# Antibody variants against a DUF559 domain-containing protein

The binder covers a mostly helical surface on a DUF559 domain-containing protein from Sphingomonas, where nonpolar side chains lie alongside acidic and basic ones. It is an antibody Fv, with heavy and light chains each numbered sequentially. All structures and binding effects here are computed predictions, not experimental findings.

Target sequence: MKLEGSIPGRDNAKRLRKQMTPPEIALWLALRANEEGLRFRRQHAAGLYVLDFYCAPARLAIEVDGEAHNHGKRPERDAAREAWLTAQNIQVLRYPTREMLVNLDDVIRQITSVALQRRTIIES

Starting design: VH: EVQLVQSGAEVKKPGSSVKVSCKASGGNFRYSSISWVRQAPGQGLEWMGGIDPLFGIANYAQKFQGRVTITADESTSTAYMELSSLRSEDTAVYYCARRVYTESKTYSHSWGQGTLVTVSS VL: NFMLTQPHSVSESPGKTVTISCTRSSGSIGDSYVYWYQQRPGSAPTTVIYRDSERMSGVPDRFSGSIDSSSNSASLTISGLKTEDEADYYCQSKDRSTRAYVFGGGTKLTVL

Modelled complex:
């Protein structure tokens, strides 16, 4: 049952509708601390799709997949989404939840390395 | 401010166990990464294992697998390391260390003051 | 696991610059971030450099970290040496396959 007015404030309602999962929170906090001038945005609209995190200077999207062994639950539209993003020169890096939280340093290092390499290529 | 305060020094007999606590303040304990590192007299630093409180799943150095148990209690913001079947070679200072991001994008990596565990007959 | 090799000791005069090396025995130094710790006698370690080259809050800018892929090593450089810099210094990295942390053997810095 959904009761209007029972949700505290507009900020709380917005937070509830866009609430990040714990692994997304951990990644976001780390990406915010990036000092390479790589700005990431959350829940970035790209055409008909929404990207979990997106770095425009690098045209790089980062996505946190659910449990590490959910590989059999791909949506039928994954191929179309990937083709469209590739056509936009957007690269997507995907990390399972466990890899994200257990190996956060490694994930951040890979993301930063790929983002810096791509920014250099794009700016040239 | 991020601080780690460990339990006091202990003297133990061979074959017994010791449980060292590490109380964290500051930062978000749930999203911390906590490691346990020991240092025998005159020796370097040796990693024992660690835990991410969010999942409660510990990872252990091979050398200590089966003798060490690392846990975390979110309600008290406290991590624990228990080492069993103590031997004289386990005499060391035991440190906890915590990695955490603050809301201000400040990376914090701090160490506890250390806990001396002496194992002697 | 790989090993991280540091010189046993280094020394230099106040005001000068010292570099402490940390060489990885197998696999690439670039596979995982390197951390640097300072430990004064009788004290707990403190973190001075994280993620290869980032200074912890409160660490003077005369401390710097770097990576050299060609020599498969990391370095801690301390310029404008002060007597208070006299300490043991440890590098640390992570074995990605075992997820174990690996420490170097430590370097005793003496400031003459």
């Amino acid at each position: 049952m959904k009761l209007e007015g029972s949700i505290p404030g507009r900020d709380n309602a917005k937070r509830l509708r866009k609430q990040m999962t714990p692994p997304e929170i951990a990644l976001w906090l780390a990406l915010r601390a990036n000092e390479e001038g790589l700005r990431f945005r959350r829940q970035h609209a790209a055409g008909l799709y929404v990207l979990d995190f997106y770095c425009a200077p690098a045209r790089l999207a980062i996505e946190v997949d659910g449990e590490a062994h959910n590989h059999g639950k791909r949506p039928e539209r994954d191929a179309a989404r990937e083709a469209w993003l590739t056509a936009q020169n957007i690269q997507v890096l995907r990390y399972p939840t466990r890899e994200m939280l257990v190996n956060l340093d490694d994930v951040i290092r890979q993301i930063t390395s790929v983002a810096l390499q791509r920014r250099t290529i794009i700016e040239s | 401010e991020v601080q780690l305060v460990q339990s006091g020094a202990e003297v133990k007999k061979p074959g017994s166990s010791v449980k060292v606590s590490c109380k964290a303040s500051g930062g978000n304990f749930r999203y911390s990464s906590i490691s346990w590192v020991r240092q025998a007299p005159g020796q370097g630093l040796e990693w024992m294992g660690g835990i991410d409180p969010l999942f409660g799943i510990a990872n252990y150095a091979q050398k200590f697998q089966g003798r060490v148990t690392i846990t975390a209690d979110e309600s008290t913001s406290t991590a624990y390391m228990e080492l069993s079947s103590l031997r004289s070679e386990d005499t060391a200072v035991y440190y906890c260390a915590r990695r955490v991001y603050t809301e201000s994008k400040t990376y914090s990596h701090s160490w506890g003051q250390g806990t001396l565990v002496t194992v002697s007959s | 696991n790989f090993m991280l090799t540091q010189p046993h000791s280094v020394s230099e005069s106040p005001g000068k610059t010292v570099t402490i090396s940390c060489t990885r025995s197998s696999g690439s130094i670039g596979d995982s971030y390197v951390y640097w710790y300072q430990q004064r006698p009788g004290s707990a370690p403190t973190t001075v450099i994280y993620r290869d080259s980032e200074r912890m809050s409160g660490v003077p800018d005369r401390f710097s970290g770097s990576i050299d892929s060609s020599s498969n090593s990391a370095s801690l450089t301390i310029s404008g040496l002060k007597t208070e810099d006299e300490a043991d210094y440890y590098c640390q990295s992570k074995d990605r396959s075992t997820r174990a942390y690996v420490f170097g053997g430590g370097t005793k810095l003496t400031v003459l």

## Heavy Tyr101Met

Q: What happens when methionine replaces heavy Tyr101 in CDR-H3?

A: The change is predicted to impair binding. In the starting design, the tyrosine rests against target Leu29, Ala30 and Ala33. A flexible chain may cover this nonpolar patch less well than a ring, but the variant cannot be placed reliably. Tyrosine stays.

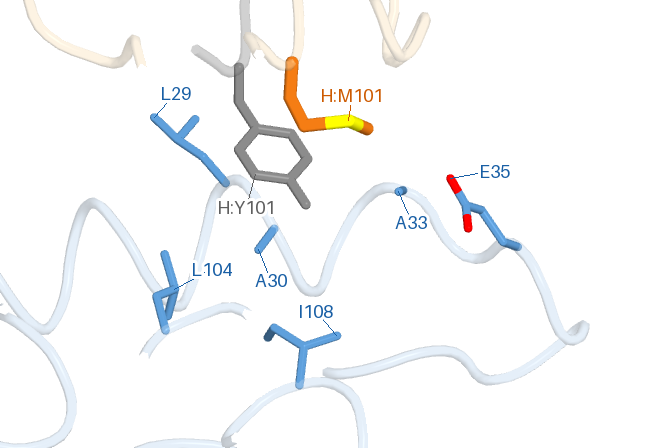
Heavy Tyr101Met, with the old side chain gray, the new one orange, and target residues including Leu29, Ala30 and Ala33 blue. Each close-up shows one of several predicted models, with close polar atoms joined by dashes; only those that persist from model to model count as bonds in the text.

## Light Ser32Asn

Q: How does asparagine fare in place of light Ser32 in CDR-L1?

A: It is predicted to diminish binding and is dropped. Serine only grazes target Asp106 and Arg109, and the variant's pose is uncertain, so the contacts do not explain the loss.

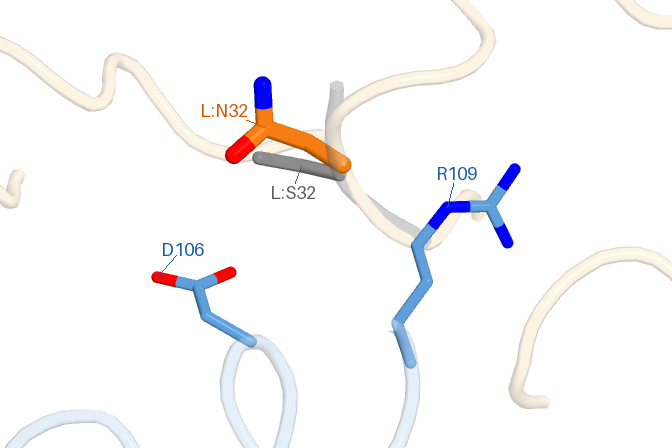
Light Ser32Asn, overlaid on the earlier pose beside target Asp106 and Arg109.

## Heavy Arg99Asp

Q: What follows from reversing a CDR-H3 charge with heavy Arg99Asp?

A: The reversal is predicted to destabilize the complex, so arginine remains. It forms a salt bridge with target Asp105, which an aspartate would probably repel, although no dependable pose shows this.

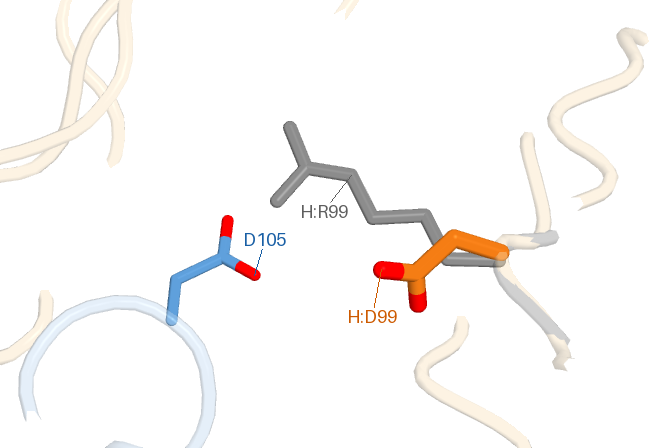
Heavy Arg99Asp, overlaid on the earlier pose beside target Asp105.

## Light Arg51Trp

Q: What does tryptophan do in place of light Arg51 in CDR-L2?

A: This variant is predicted to impair binding and is set aside. Arginine pairs with target Asp105 and leans on target Ile108. The new contacts are unresolved, but a bulky, rigid ring may fit poorly at this partly charged site.

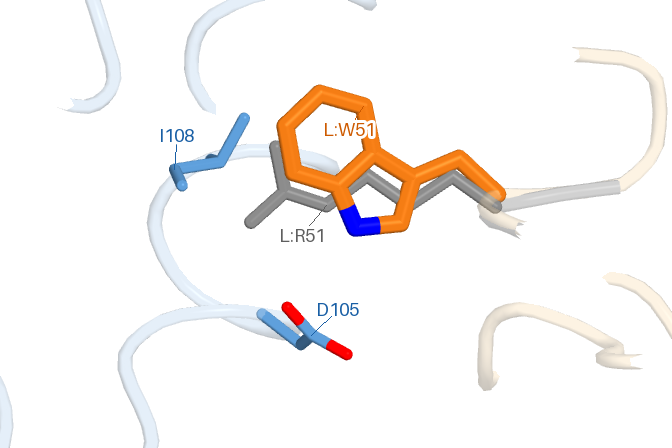
Light Arg51Trp, overlaid on the earlier pose with target Asp105 and Ile108.

## Heavy Tyr101Phe

Q: What if heavy Tyr101Phe removes just the hydroxyl?

A: Removing it is predicted to diminish binding, and tyrosine is retained. Phenylalanine could in principle cover target Leu29, Ala30 and Ala33 as tyrosine does, yet it yields no reliable pose. Together with the methionine result, this suggests that the hydroxyl matters, though the contacts do not show why.

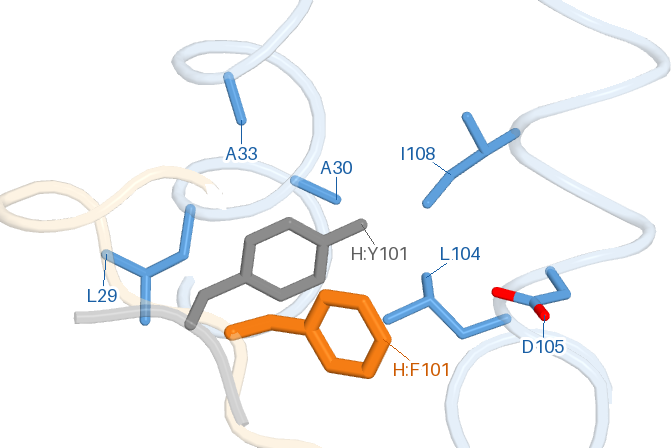
Heavy Tyr101Phe, overlaid on the earlier pose near target Leu29, Ala30, Ala33 and Asp105.

## Light Asp52His

Q: How does light Asp52His in CDR-L2 affect the complex?

A: Histidine is predicted to destabilize it, so aspartate stays. The aspartate makes a salt bridge with target Arg109, which a mostly neutral histidine is unlikely to replace. Where the new side chain sits is uncertain.

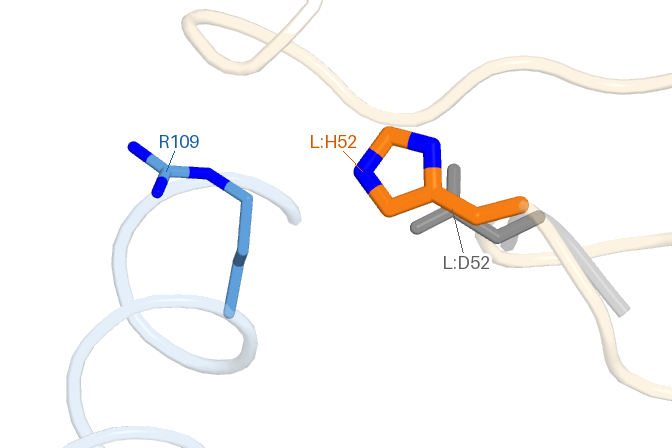
Light Asp52His beside target Arg109.

## Light Ser32Asp

Q: What comes of adding a negative charge with light Ser32Asp?

A: The change is predicted to impair binding severely and is rejected. Serine lies at the fringe of target Asp106 and Arg109. Repulsion from that aspartate may outweigh attraction to the arginine, although there is no trustworthy pose to confirm it.

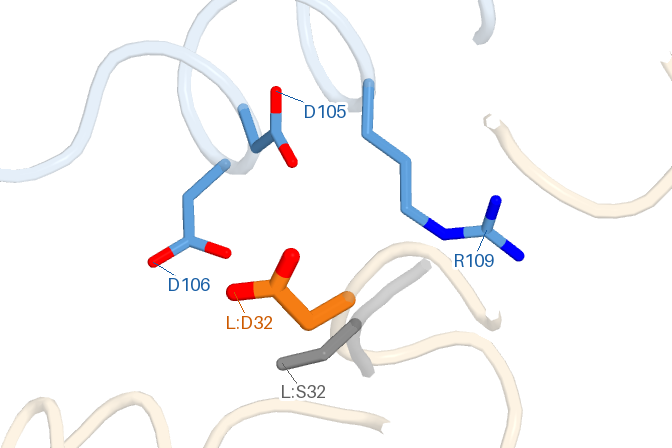
Light Ser32Asp, overlaid on the earlier pose near target Asp105, Asp106 and Arg109.

## Light Arg99Val

Q: How does valine compare with light Arg99 in CDR-L3?

A: Valine is predicted to improve binding, and this variant becomes the current lead. Both side chains touch target Val102, but a compact hydrocarbon plausibly suits that nonpolar partner better than a long, charged chain. Hydrogen bonds also appear from light Ser32 to target Asp106 and from light Lys94 to the backbone of target Val102.

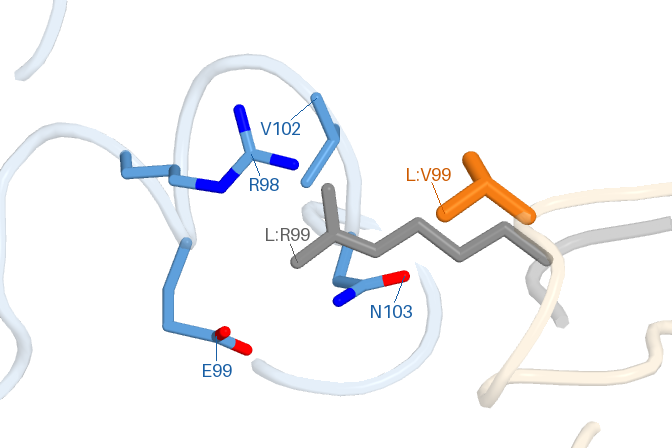
Light Arg99Val with target Arg98, Glu99, Val102 and Asn103.

## Heavy Asp52Ser

Q: What is the effect of heavy Asp52Ser in CDR-H2?

A: It is predicted to boost binding and joins the current lead. Aspartate has no persistent target contact, while serine brushes target Leu101. Removing a charge here may help nearby nonpolar groups settle. Relative to the previous lead, heavy Tyr31 gains packing against target Pro22 and Ala26, and heavy Leu54 against target Leu101. In exchange, heavy Phe55 leaves target Met100, and light Arg96 loses a salt bridge to target Asp106.

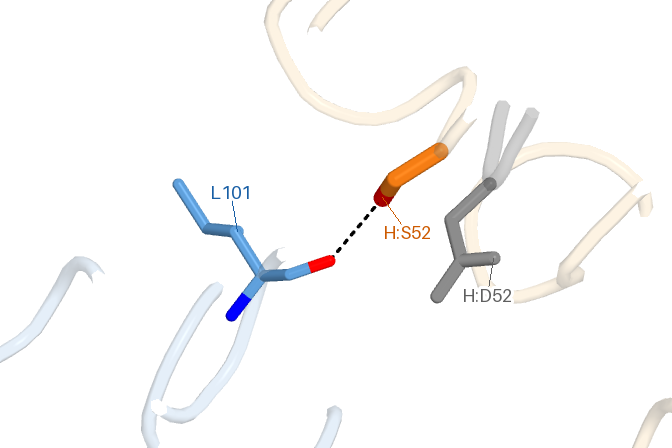
Heavy Asp52Ser beside target Leu101.

## Heavy Ser52Leu

Q: What happens when heavy Ser52Leu puts a larger, nonpolar residue there?

A: Leucine is predicted to destabilize the complex, so serine is kept. It meets target Leu101 more fully than serine does, but heavy Leu54 loses its own contact with that residue. A small side chain probably leaves room for this neighbour.

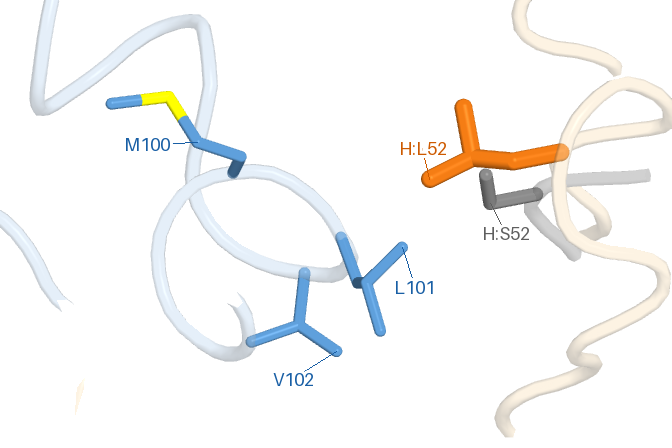
Heavy Ser52Leu with target Met100, Leu101 and Val102.

## Light Lys94Ser

Q: What does shortening light Lys94 to serine do in CDR-L3?

A: Predicted binding is about the same, and the current lead keeps lysine. Serine preserves the hydrogen bond to target Asn103 but gives up the salt bridge to target Asp106 and the bond to the target Val102 backbone. The pose also shifts: heavy Tyr31 leaves target Pro22, Ile25 and Ala26, while heavy Leu54 reaches target Ile25 and heavy Phe55 reaches target Ala26 and Thr97. The new packing may offset the losses.

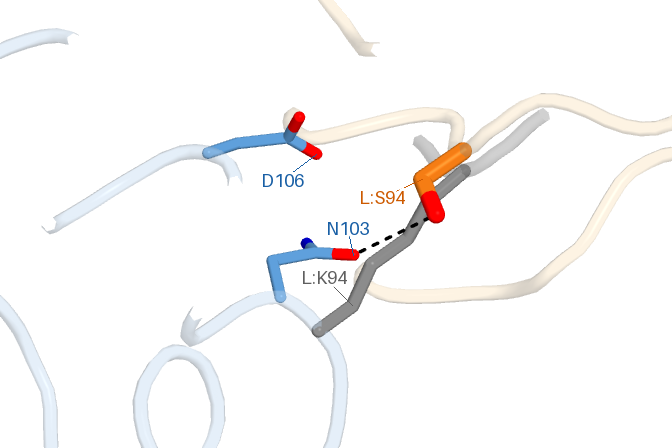
Light Lys94Ser near target Asn103 and Asp106, with the old binder overlaid on the new pose.

## Light Glu54Lys

Q: How does the charge reversal light Glu54Lys play out in CDR-L2?

A: It is predicted to stabilize the complex and is carried forward in the current lead. Glutamate sits close to the similarly charged target Glu36, whereas lysine forms a salt bridge with it. Turning repulsion into attraction at this acidic loop is the likely reason.

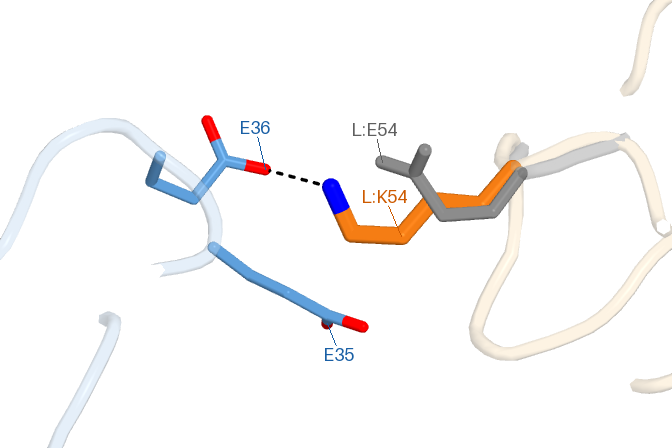
Light Glu54Lys beside target Glu35 and Glu36.

## Light Ser32Asn on the current lead

Q: What does light Ser32Asn do in this updated background?

A: It is predicted to leave binding essentially unchanged, and serine stays. Either side chain hydrogen-bonds to target Asp106, which may make them interchangeable here. The same change is unfavorable in the starting design, so its effect appears to depend on the surrounding interface.

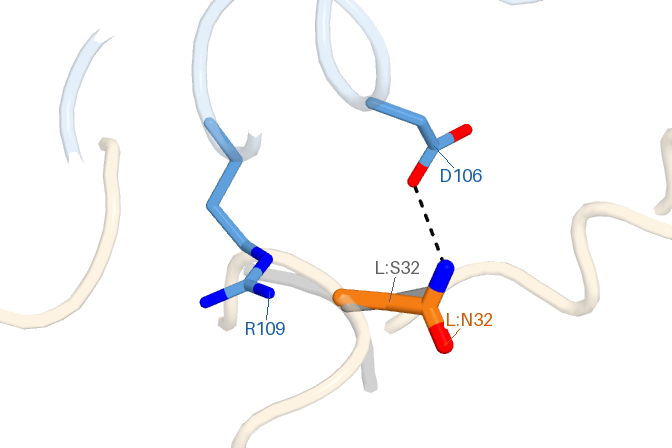
Light Ser32Asn with target Asp106 and Arg109.

## Light Arg51His

Q: What if histidine takes the place of light Arg51?

A: Little difference in binding is predicted, so arginine remains. Its salt bridges to target Glu35 and Asp105 and its contact with target Ile108 give way to a hydrogen bond with Glu35. Heavy Arg99 also loses its bridge to target Asp105. Other residues may compensate: light Lys94 forms a salt bridge and light Tyr101 a hydrogen bond with that aspartate, while heavy Tyr101 hydrogen-bonds to target Glu35.

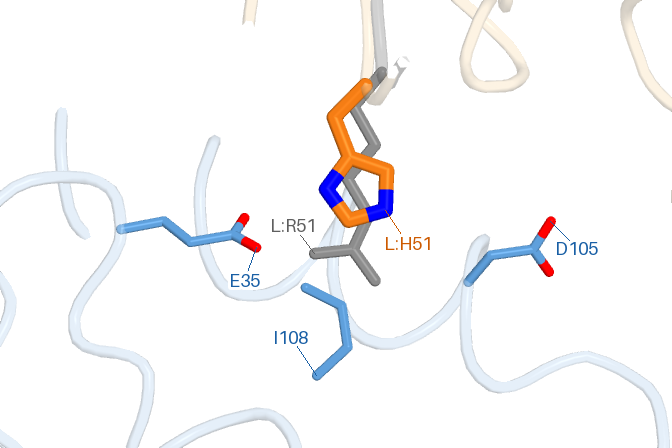
Light Arg51His with target Glu35, Asp105 and Ile108.

## Heavy Tyr31Trp

Q: How does the larger ring of heavy Tyr31Trp fare in CDR-H1?

A: Tryptophan is predicted to diminish binding and is not adopted. Both rings cover target Pro22, Ile25, Ala26 and Leu29, so the extra bulk finds no new partner. Meanwhile heavy Ile57 loses contact with target Val102, which may account for the decline.

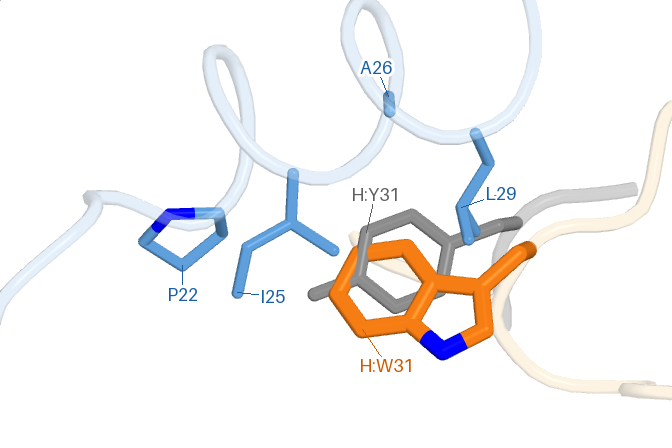
Heavy Tyr31Trp with target Pro22, Ile25, Ala26 and Leu29.

## Light Val99Lys

Q: What results when light Val99Lys places a positive charge in CDR-L3?

A: The change is predicted to impair binding, so valine stays. Lysine still touches target Val102, but light Arg96 loses a salt bridge to target Glu99 and comes near the positive target Arg109. A new backbone hydrogen bond from light Asp31 to that arginine apparently does not compensate. Like arginine, lysine seems less suited to this position than valine.

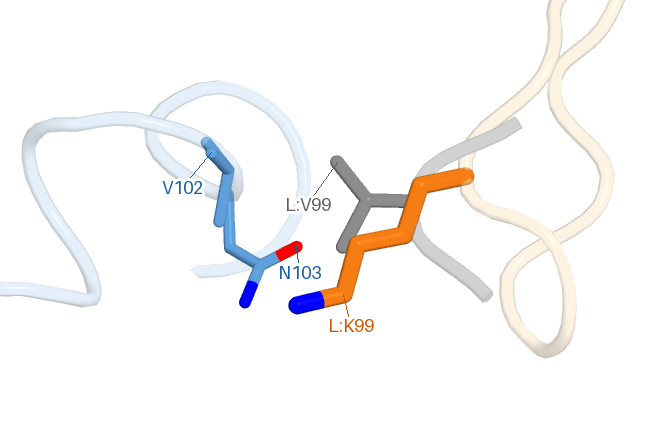
Light Val99Lys beside target Val102 and Asn103.

## Light Arg99Val, heavy Asp52Ser and light Glu54Lys together

The best design of the series carries these three changes. It is predicted to improve binding greatly over the start, and its interface is modelled with confidence.

Final design: VH: EVQLVQSGAEVKKPGSSVKVSCKASGGNFRYSSISWVRQAPGQGLEWMGGISPLFGIANYAQKFQGRVTITADESTSTAYMELSSLRSEDTAVYYCARRVYTESKTYSHSWGQGTLVTVSS VL: NFMLTQPHSVSESPGKTVTISCTRSSGSIGDSYVYWYQQRPGSAPTTVIYRDSKRMSGVPDRFSGSIDSSSNSASLTISGLKTEDEADYYCQSKDRSTVAYVFGGGTKLTVL

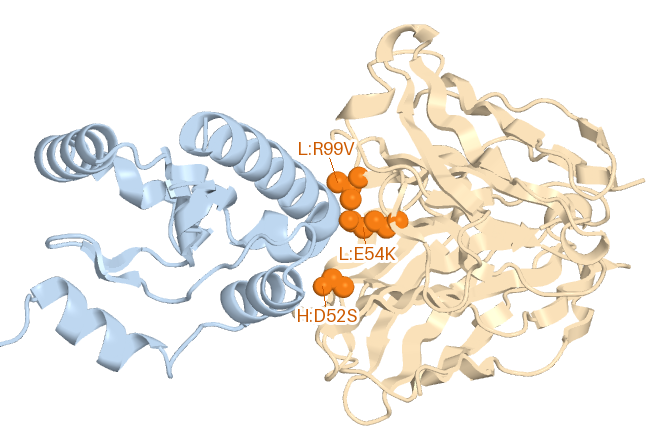
The final complex, with the target pale blue, the binder pale orange and the side chains that differ from the start as orange spheres.

## What this target wants from a binder

On the target's nonpolar surface, the predictions favor tyrosine at heavy 31, over Pro22, Ile25, Ala26 and Leu29, and at heavy 101, over Leu29, Ala30 and Ala33. Around target Leu101 and Val102, the preferred design places nonpolar heavy Leu54, Phe55 and Ile57 and light Val99, with a small, uncharged serine at heavy 52.

On the polar surface, they favor complementary charges and hydrogen bonds. Heavy Arg99, light Arg51 and light Tyr35 meet target Asp105, light Ser32 and Lys94 meet target Asp106, and light Lys54 meets target Glu36. Histidine at light 51 and serine at light 94 are tolerated as contacts rearrange, but bring no predicted gain.

The predictions argue against acidic residues at heavy 52 and 99 or light 32 and 54, and against long, positive side chains at light 99. They also disfavor tryptophan at heavy 31 or light 51, leucine at heavy 52, histidine in place of light Asp52, and methionine or phenylalanine in place of heavy Tyr101.